The target is a ricin B lectin domain-containing protein from Ceratobasidium sp. AG-Ba, possibly just one domain of it. Its binding site combines strands and loops, mixing exposed nonpolar side chains with serines and other polar or charged residues.

Target sequence: MSLSDGTYRIYNTDVTTPLGSPLYVSQSGNQIIVSGFSNDIIEAKGTKDEKYTLQFSRNGRYIIARDGRLQFGTKPYEWRIFKIDTDKWKIVATAEDLCLFIPQSATSGSRILLLPQQGLHGQFWNFE

The starting design is a 64-residue minibinder with two helices: KKFVEWTLEERRDNFKEMAKKVKALADKLEAEGKQDPTFKGVEFDLEKLKEFIKNLEEEIAAAQ

Modelled complex:
């Protein structure tokens, strides 16, 4: 089942805040981070073959992969986004086979990493 | 009701309620002398919640 085009909060439930909140994909200054509370909505727009652009609605910045790291871009980047389980998705950089990942030690304010796919819980995201 | 379907006022009110809980936790951790990544994460969330509330209040006012 493919992800529908639309607007989402993207979050990780395998690592949470002390109050039990999920860690949401968000932005702070020039960094793409996780936070226990987010007002960021991300537009996912399909192109083809389970590829999607991801864009912050608030300021129009794209989530891109560059030099093995998450960065903001003014031009879209095609991410592979595919379902692993009920309400669990992987977000993979098409050129480098690296996925969005947070470690178990992540807290609000932690940067989201790009790491090789390894079946680790910190690489599975919910779209709501 | 999904977050994306919330009105600006619903978001603002929700963040106000969360800010109260996060501030209470931050005050507790500060009183206990905690300085670890957990406390820094709680402080980060409190500051972001204040920012979200301020921005939402401005947006609500602009829509009037």
């Amino acid at each position: 089942m493919s992800l529908s085009d639309g607007t989402y909060r993207i979050y990780n439930t395998d690592v949470t805040t002390p109050l039990g909140s999920p860690l949401y994909v968000s932005q702070s200054g020039n960094q793409i981070i996780v936070s226990g509370f987010s007002n960021d909505i991300i537009e996912a727009k399909g192109t083809k073959d389970e590829k999607y652009t991801l864009q912050f609605s608030r300021n129009g910045r794209y989530i891109i992969a560059r030099d093995g790291r998450l960065q903001f871009g003014t031009k879209p980047y095609e991410w592979r986004i595919f379902k692993i389980d009920t309400d669990k998705w992987k977000i993979v950089a098409t050129a480098e086979d690296l996925c969005l990942f947070i470690p178990q030690s992540a807290t609000s304010g932690s940067r989201i990493l790009l790491l090789p796919q390894q079946g680790l819980h910190g690489q599975f995201w919910n779209f709501e | 009701k999904k977050f994306v379907e919330w009105t600006l006022e619903e978001r603002r009110d929700n963040f106000k309620e969360m800010a109260k809980k996060v501030k209470a936790l931050a005050d507790k951790l500060e009183a206990e002398g905690k300085q670890d990544p957990t406390f820094k994460g709680v402080e980060f969330d409190l500051e972001k919640l204040k920012e979200f509330i301020k921005n939402l209040e401005e947006e609500i006012a602009a829509a009037q």

All structures and binding effects described here come from computer modelling, not from measurement. Substitutions always refer to the binder.

## Variant 1: position 18

p.Met18Gln is predicted to stabilize the complex. In helix 1, glutamine rests against target Phe37 as methionine does, and its amide may better suit a partly exposed spot. Elsewhere, binder Leu25 reaches target Pro18, while target Ser35 trades a hydrogen bond with binder Asp45 for contact with binder Phe44. This becomes the current lead.

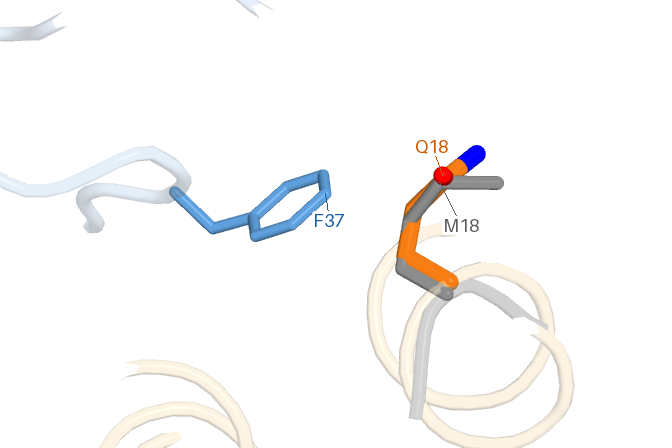
p.Met18Gln beside target Phe37, with the old side chain gray, the new one orange and the target blue. The close-ups each come from a single predicted structure, whose polar contacts are dashed; a bond that most other predictions lack is treated as absent in the text.

## Variant 2: positions 18 and 56

p.Gln18Leu + p.Leu56Phe is predicted to diminish binding sharply. In the lead, Gln18 meets target Phe37, and Leu56 in helix 2 grazes target Asn39. The variant cannot be placed reliably on the target, and neither substitution can be blamed alone.

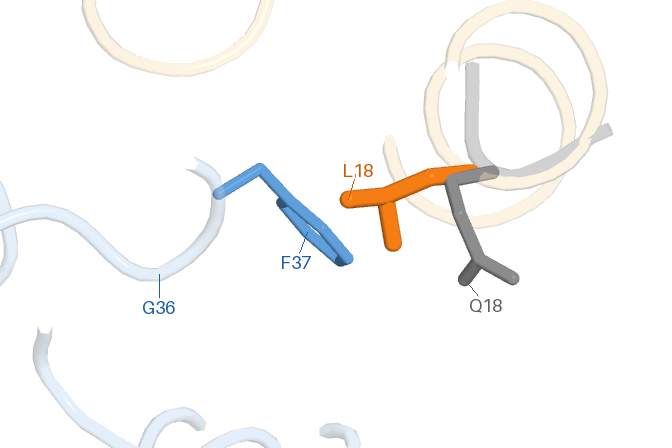
p.Gln18Leu overlaid on the lead's pose, near target Gly36 and Phe37.

## Variant 3: position 11

With p.Arg11Ser, the design is far less likely to bind, by the model. Arg11 in helix 1 only brushes target Asn39 and Ile41 in the lead, though it hydrogen-bonds to that asparagine in the starting design. Serine may be too short, but no dependable complex emerges to confirm this.

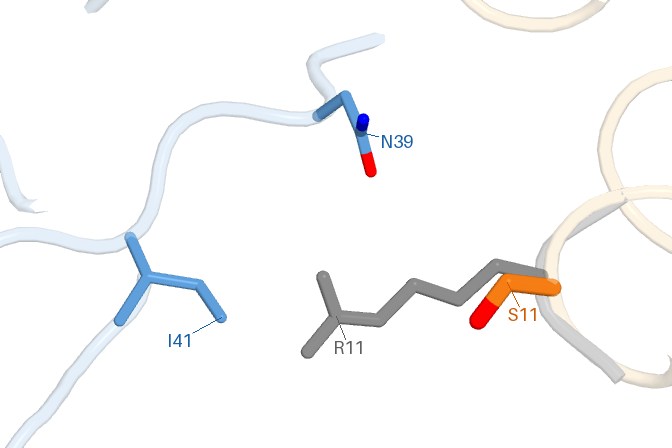
p.Arg11Ser overlaid on the lead's pose, near target Asn39 and Ile41.

## Variant 4: positions 25 and 55

p.Leu25Tyr + p.Asn55Asp is predicted to boost binding. Tyr25 in helix 1 keeps leucine's contacts with target Pro18 and Leu19, and aromatic rings often stack well on proline. In helix 2, where Asn55 has no stable partner, Asp55 brings a negative charge just within reach of target Arg58. Binder Val22 gains target Leu19, while binder Lys48 comes near the like-charged target Arg58. Either substitution could supply the benefit, and both enter the current lead.

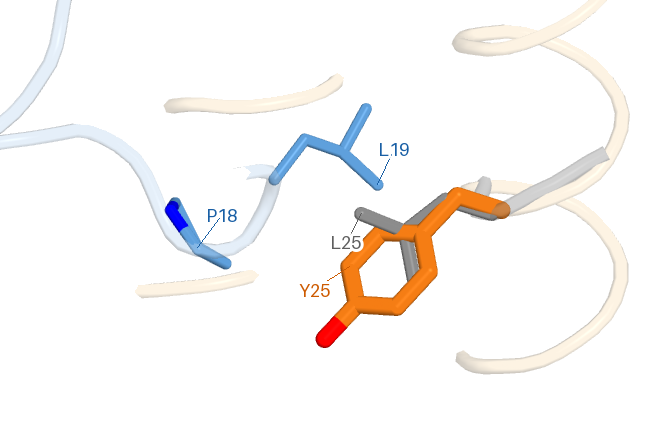
p.Leu25Tyr beside target Pro18 and Leu19.

## Variant 5: position 25

p.Tyr25Lys is predicted to destabilize the complex. Lysine still lies against target Leu19 but loses target Pro18, suggesting that a flexible, charged chain covers this nonpolar loop less well than a ring. Tyrosine stays.

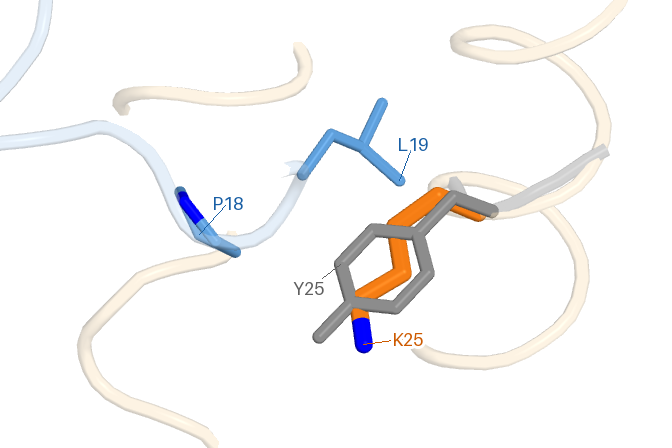
p.Tyr25Lys beside target Pro18 and Leu19.

## Variant 6: positions 3 and 11

p.Phe3Met + p.Arg11Val makes binding much less likely, by the model. The lead's Phe3, in the N-terminal loop, nestles against target Arg9, Asn39 and Ile41, and its Arg11 hydrogen-bonds to target Asn39. Methionine lacks the ring, and valine's side chain cannot form that bond. Either loss could matter, but the variant's placement is too uncertain to tell.

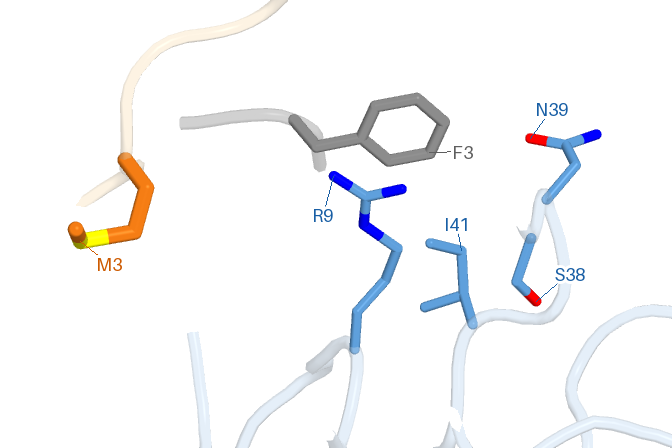
p.Phe3Met overlaid on the lead's pose, near target Arg9, Asn39 and Ile41.

## Variant 7: position 51

p.Glu51Ala is predicted to destabilize the complex severely. Glu51 in helix 2 forms a salt bridge with target Arg58, whereas alanine makes no lasting contact. The acid may be especially useful because binder Lys48 puts another positive charge near that arginine.

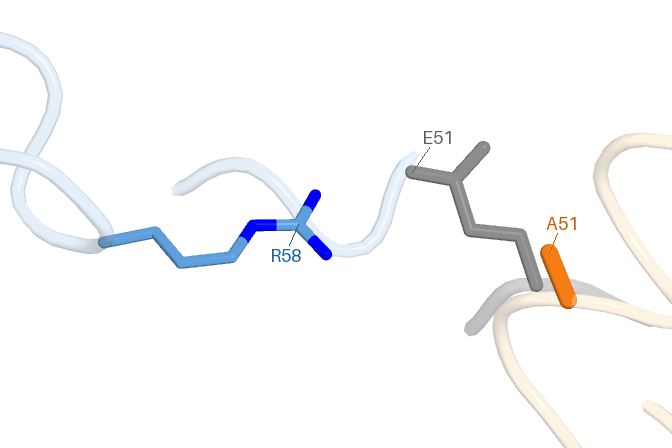
p.Glu51Ala beside target Arg58.

## Variant 8: positions 18 and 25

p.Gln18Glu + p.Tyr25Phe leaves predicted binding essentially unchanged. Glu18 still meets target Phe37, and Phe25 still covers target Pro18 and Leu19. Unless two effects cancel, the tyrosine hydroxyl is dispensable and position 18 tolerates a negative charge. The current lead is retained.

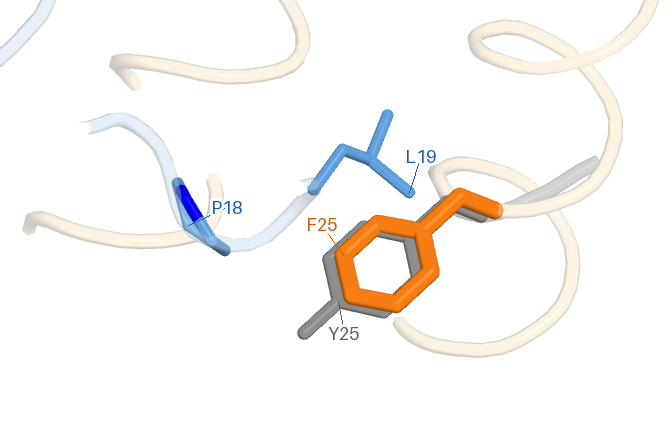
p.Tyr25Phe beside target Pro18 and Leu19.

## Variant 9: positions 3 and 25

p.Phe3Asp + p.Tyr25Val is predicted to diminish binding greatly, and no trustworthy arrangement is found. Two rings disappear together, one from target Arg9, Asn39 and Ile41, the other from target Pro18 and Leu19. Aspartate could in principle pair with the arginine, but that apparently cannot offset the lost packing.

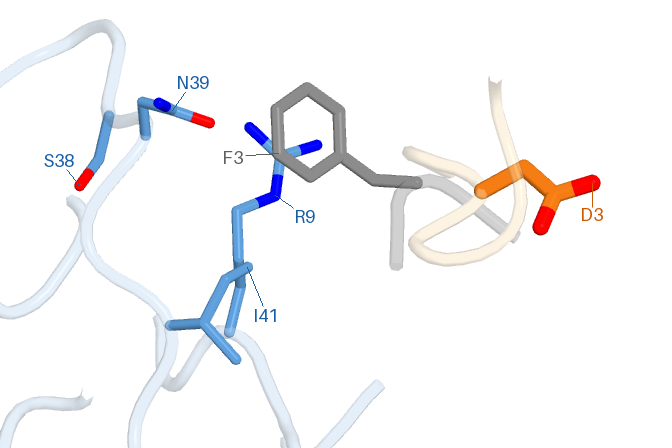
p.Phe3Asp overlaid on the lead's pose, near target Arg9, Asn39 and Ile41.

## Variant 10: positions 37 and 48

The design carrying p.Pro37Asn + p.Lys48Glu is less likely to bind, by the model. Binder position 37, in helix 2, skims target Thr107 either way. Glu48 removes the like-charge pairing with target Arg58, but loses lysine's hydrogen bond to the backbone of target Gln27 and only grazes target Ser28. That bond may outweigh the repulsion, although Asn37 could also contribute to the decline.

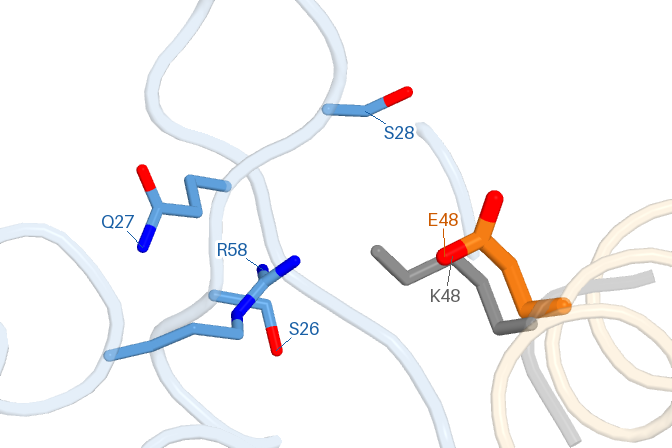
p.Lys48Glu among target Gln27, Ser28 and Arg58.

## Variant 11: position 15

p.Phe15Tyr is predicted to destabilize the complex markedly. In helix 1, packing against target Ser38 and Asn39 gives way to a hydrogen bond with that serine's backbone. Binder Phe52 gains target Phe37, but binder Phe3, Val4 and Lys48 lose target Asn39, Tyr8 and Gln27, respectively. Accommodating one hydroxyl seems to shift the wider interface, so a new hydrogen bond need not be a net gain.

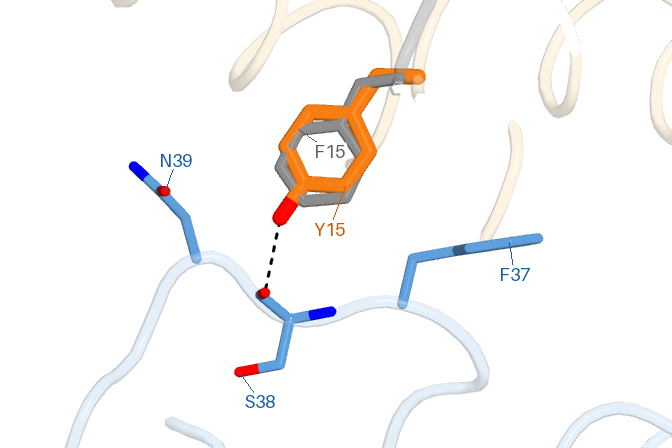
p.Phe15Tyr beside target Phe37, Ser38 and Asn39.

## Variant 12: positions 3 and 25

p.Phe3Lys + p.Tyr25His leaves the design far less likely to bind, by the model, with no convincing docked structure. Lysine would replace a ring with a positive charge beside target Arg9, and histidine would offer target Pro18 and Leu19 a smaller, more polar face. Their separate effects are unknown.

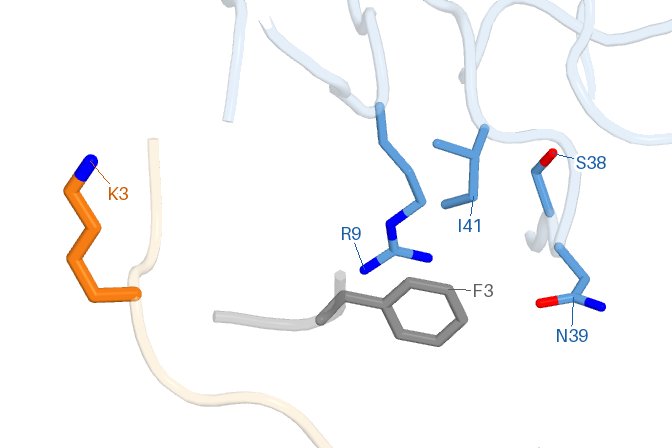
p.Phe3Lys overlaid on the lead's pose, near target Arg9, Asn39 and Ile41.

## Variant 13: positions 15 and 18

p.Phe15Leu + p.Gln18Val is predicted to diminish binding steeply. In the lead, these helix 1 residues lie along the target loop from Phe37 to Asn39. Shorter, branched side chains may fit it poorly, though the model yields no reliable contacts to check.

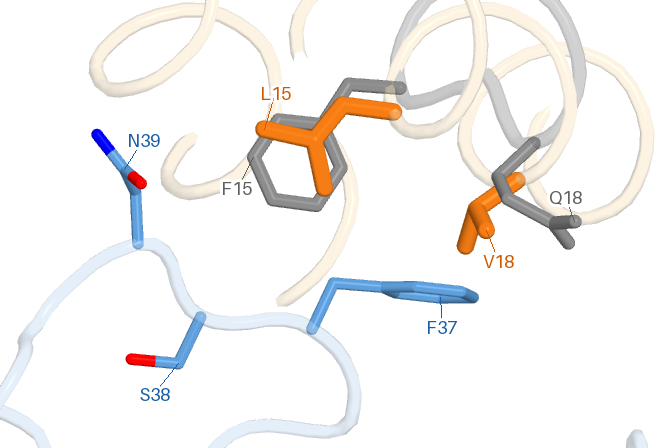
p.Phe15Leu + p.Gln18Val overlaid on the lead's pose, near target Phe37, Ser38 and Asn39.

## Variant 14: positions 18 and 52

Together, p.Gln18Met + p.Phe52Gly are predicted to destabilize the complex. Met18 keeps target Phe37, but glycine gives up the ring's contacts with target Ser38, Asn39 and Asp40 and may loosen helix 2. Binder Phe3 loses target Ile41, and binder Arg11 its bond to target Asn39. New contacts, including those of binder Lys48 with target Ser26 and Asp40, do not compensate. Variant 1 suggests that methionine shares the cost.

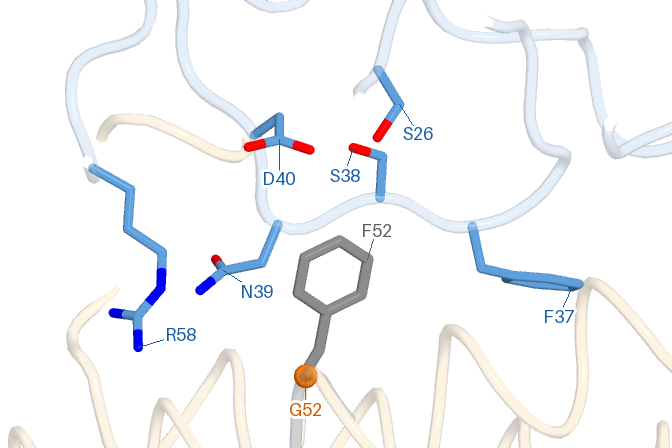
p.Phe52Gly beside target Ser38, Asn39 and Asp40.

## Variant 15: positions 30 and 37

p.Glu30Lys + p.Pro37Glu is predicted to boost binding. Binder position 30, in helix 1, has no persistent target contact before or after, and binder position 37 still only skims target Thr107. The contacts do not explain the gain, though replacing proline might steady helix 2. Both substitutions join the current lead.

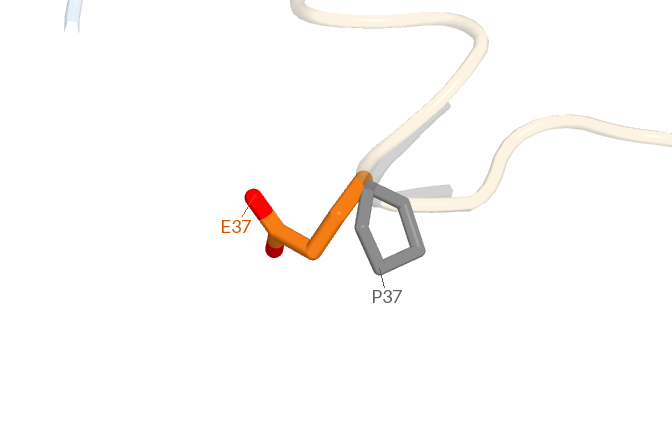
p.Pro37Glu, with no target residue near enough to be drawn.

## Variant 16: positions 15 and 48

With p.Phe15Gln + p.Lys48Gln, binding is less likely, by the model. Gln15 exchanges packing on target Ser38 and Asn39 for a hydrogen bond to the backbone of target Phe37. Gln48 keeps the bond to target Gln27 without repelling target Arg58. Binder Val42 and Phe52 gain target Pro18 and Arg58, respectively, while binder Leu56 loses target Asn39. The missing ring is a plausible cause, but it is not isolated here.

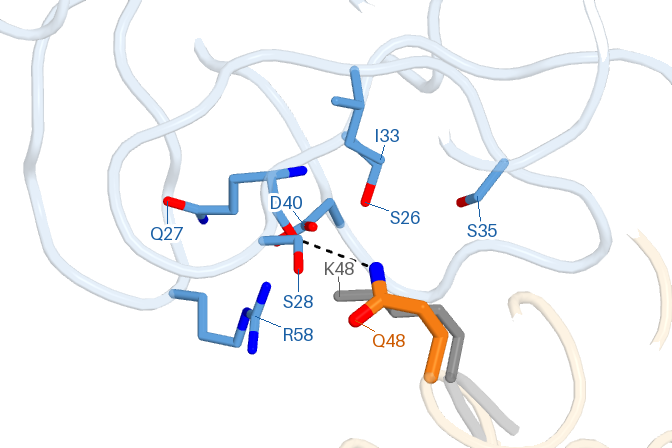
p.Lys48Gln among target Gln27, Ser28 and Arg58.

## What this target wants

The best design is variant 15, which is far more likely to bind than the starting design, by the model. It carries p.Met18Gln + p.Leu25Tyr + p.Glu30Lys + p.Pro37Glu + p.Asn55Asp.

Final sequence: KKFVEWTLEERRDNFKEQAKKVKAYADKLKAEGKQDETFKGVEFDLEKLKEFIKDLEEEIAAAQ

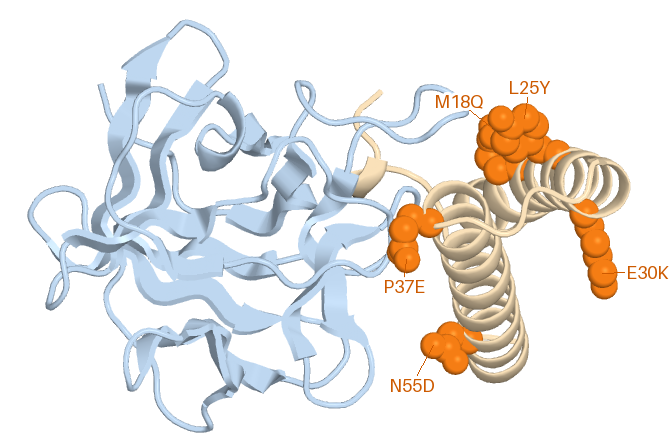
The final complex, with the target pale blue, the binder pale orange and side chains that differ from the start as orange spheres.

The predictions favor aromatic packing around the target loop from Phe37 to Ile41, supplied by binder Phe3, Phe15 and Phe52. The evidence is clearest for Phe15, since the other two change only in paired substitutions. Along the same loop, they favor arginine at binder position 11 and glutamine, or perhaps glutamate, at 18. Target Pro18 and Leu19 appear best served by tyrosine or phenylalanine at binder position 25.

Near target Arg58, the model favors acids: binder Glu51 and Asp55 both form salt bridges with it in the final complex. Binder position 48 seems to need a donor for the backbone of target Gln27. Binder Phe44 and Asp45 also make extensive contacts, including with target Ser108, but remain untested.

The predictions argue against shortening binder Arg11, removing the acid at 51, placing lysine at 25, or trading ring packing at 15 for a hydrogen bond.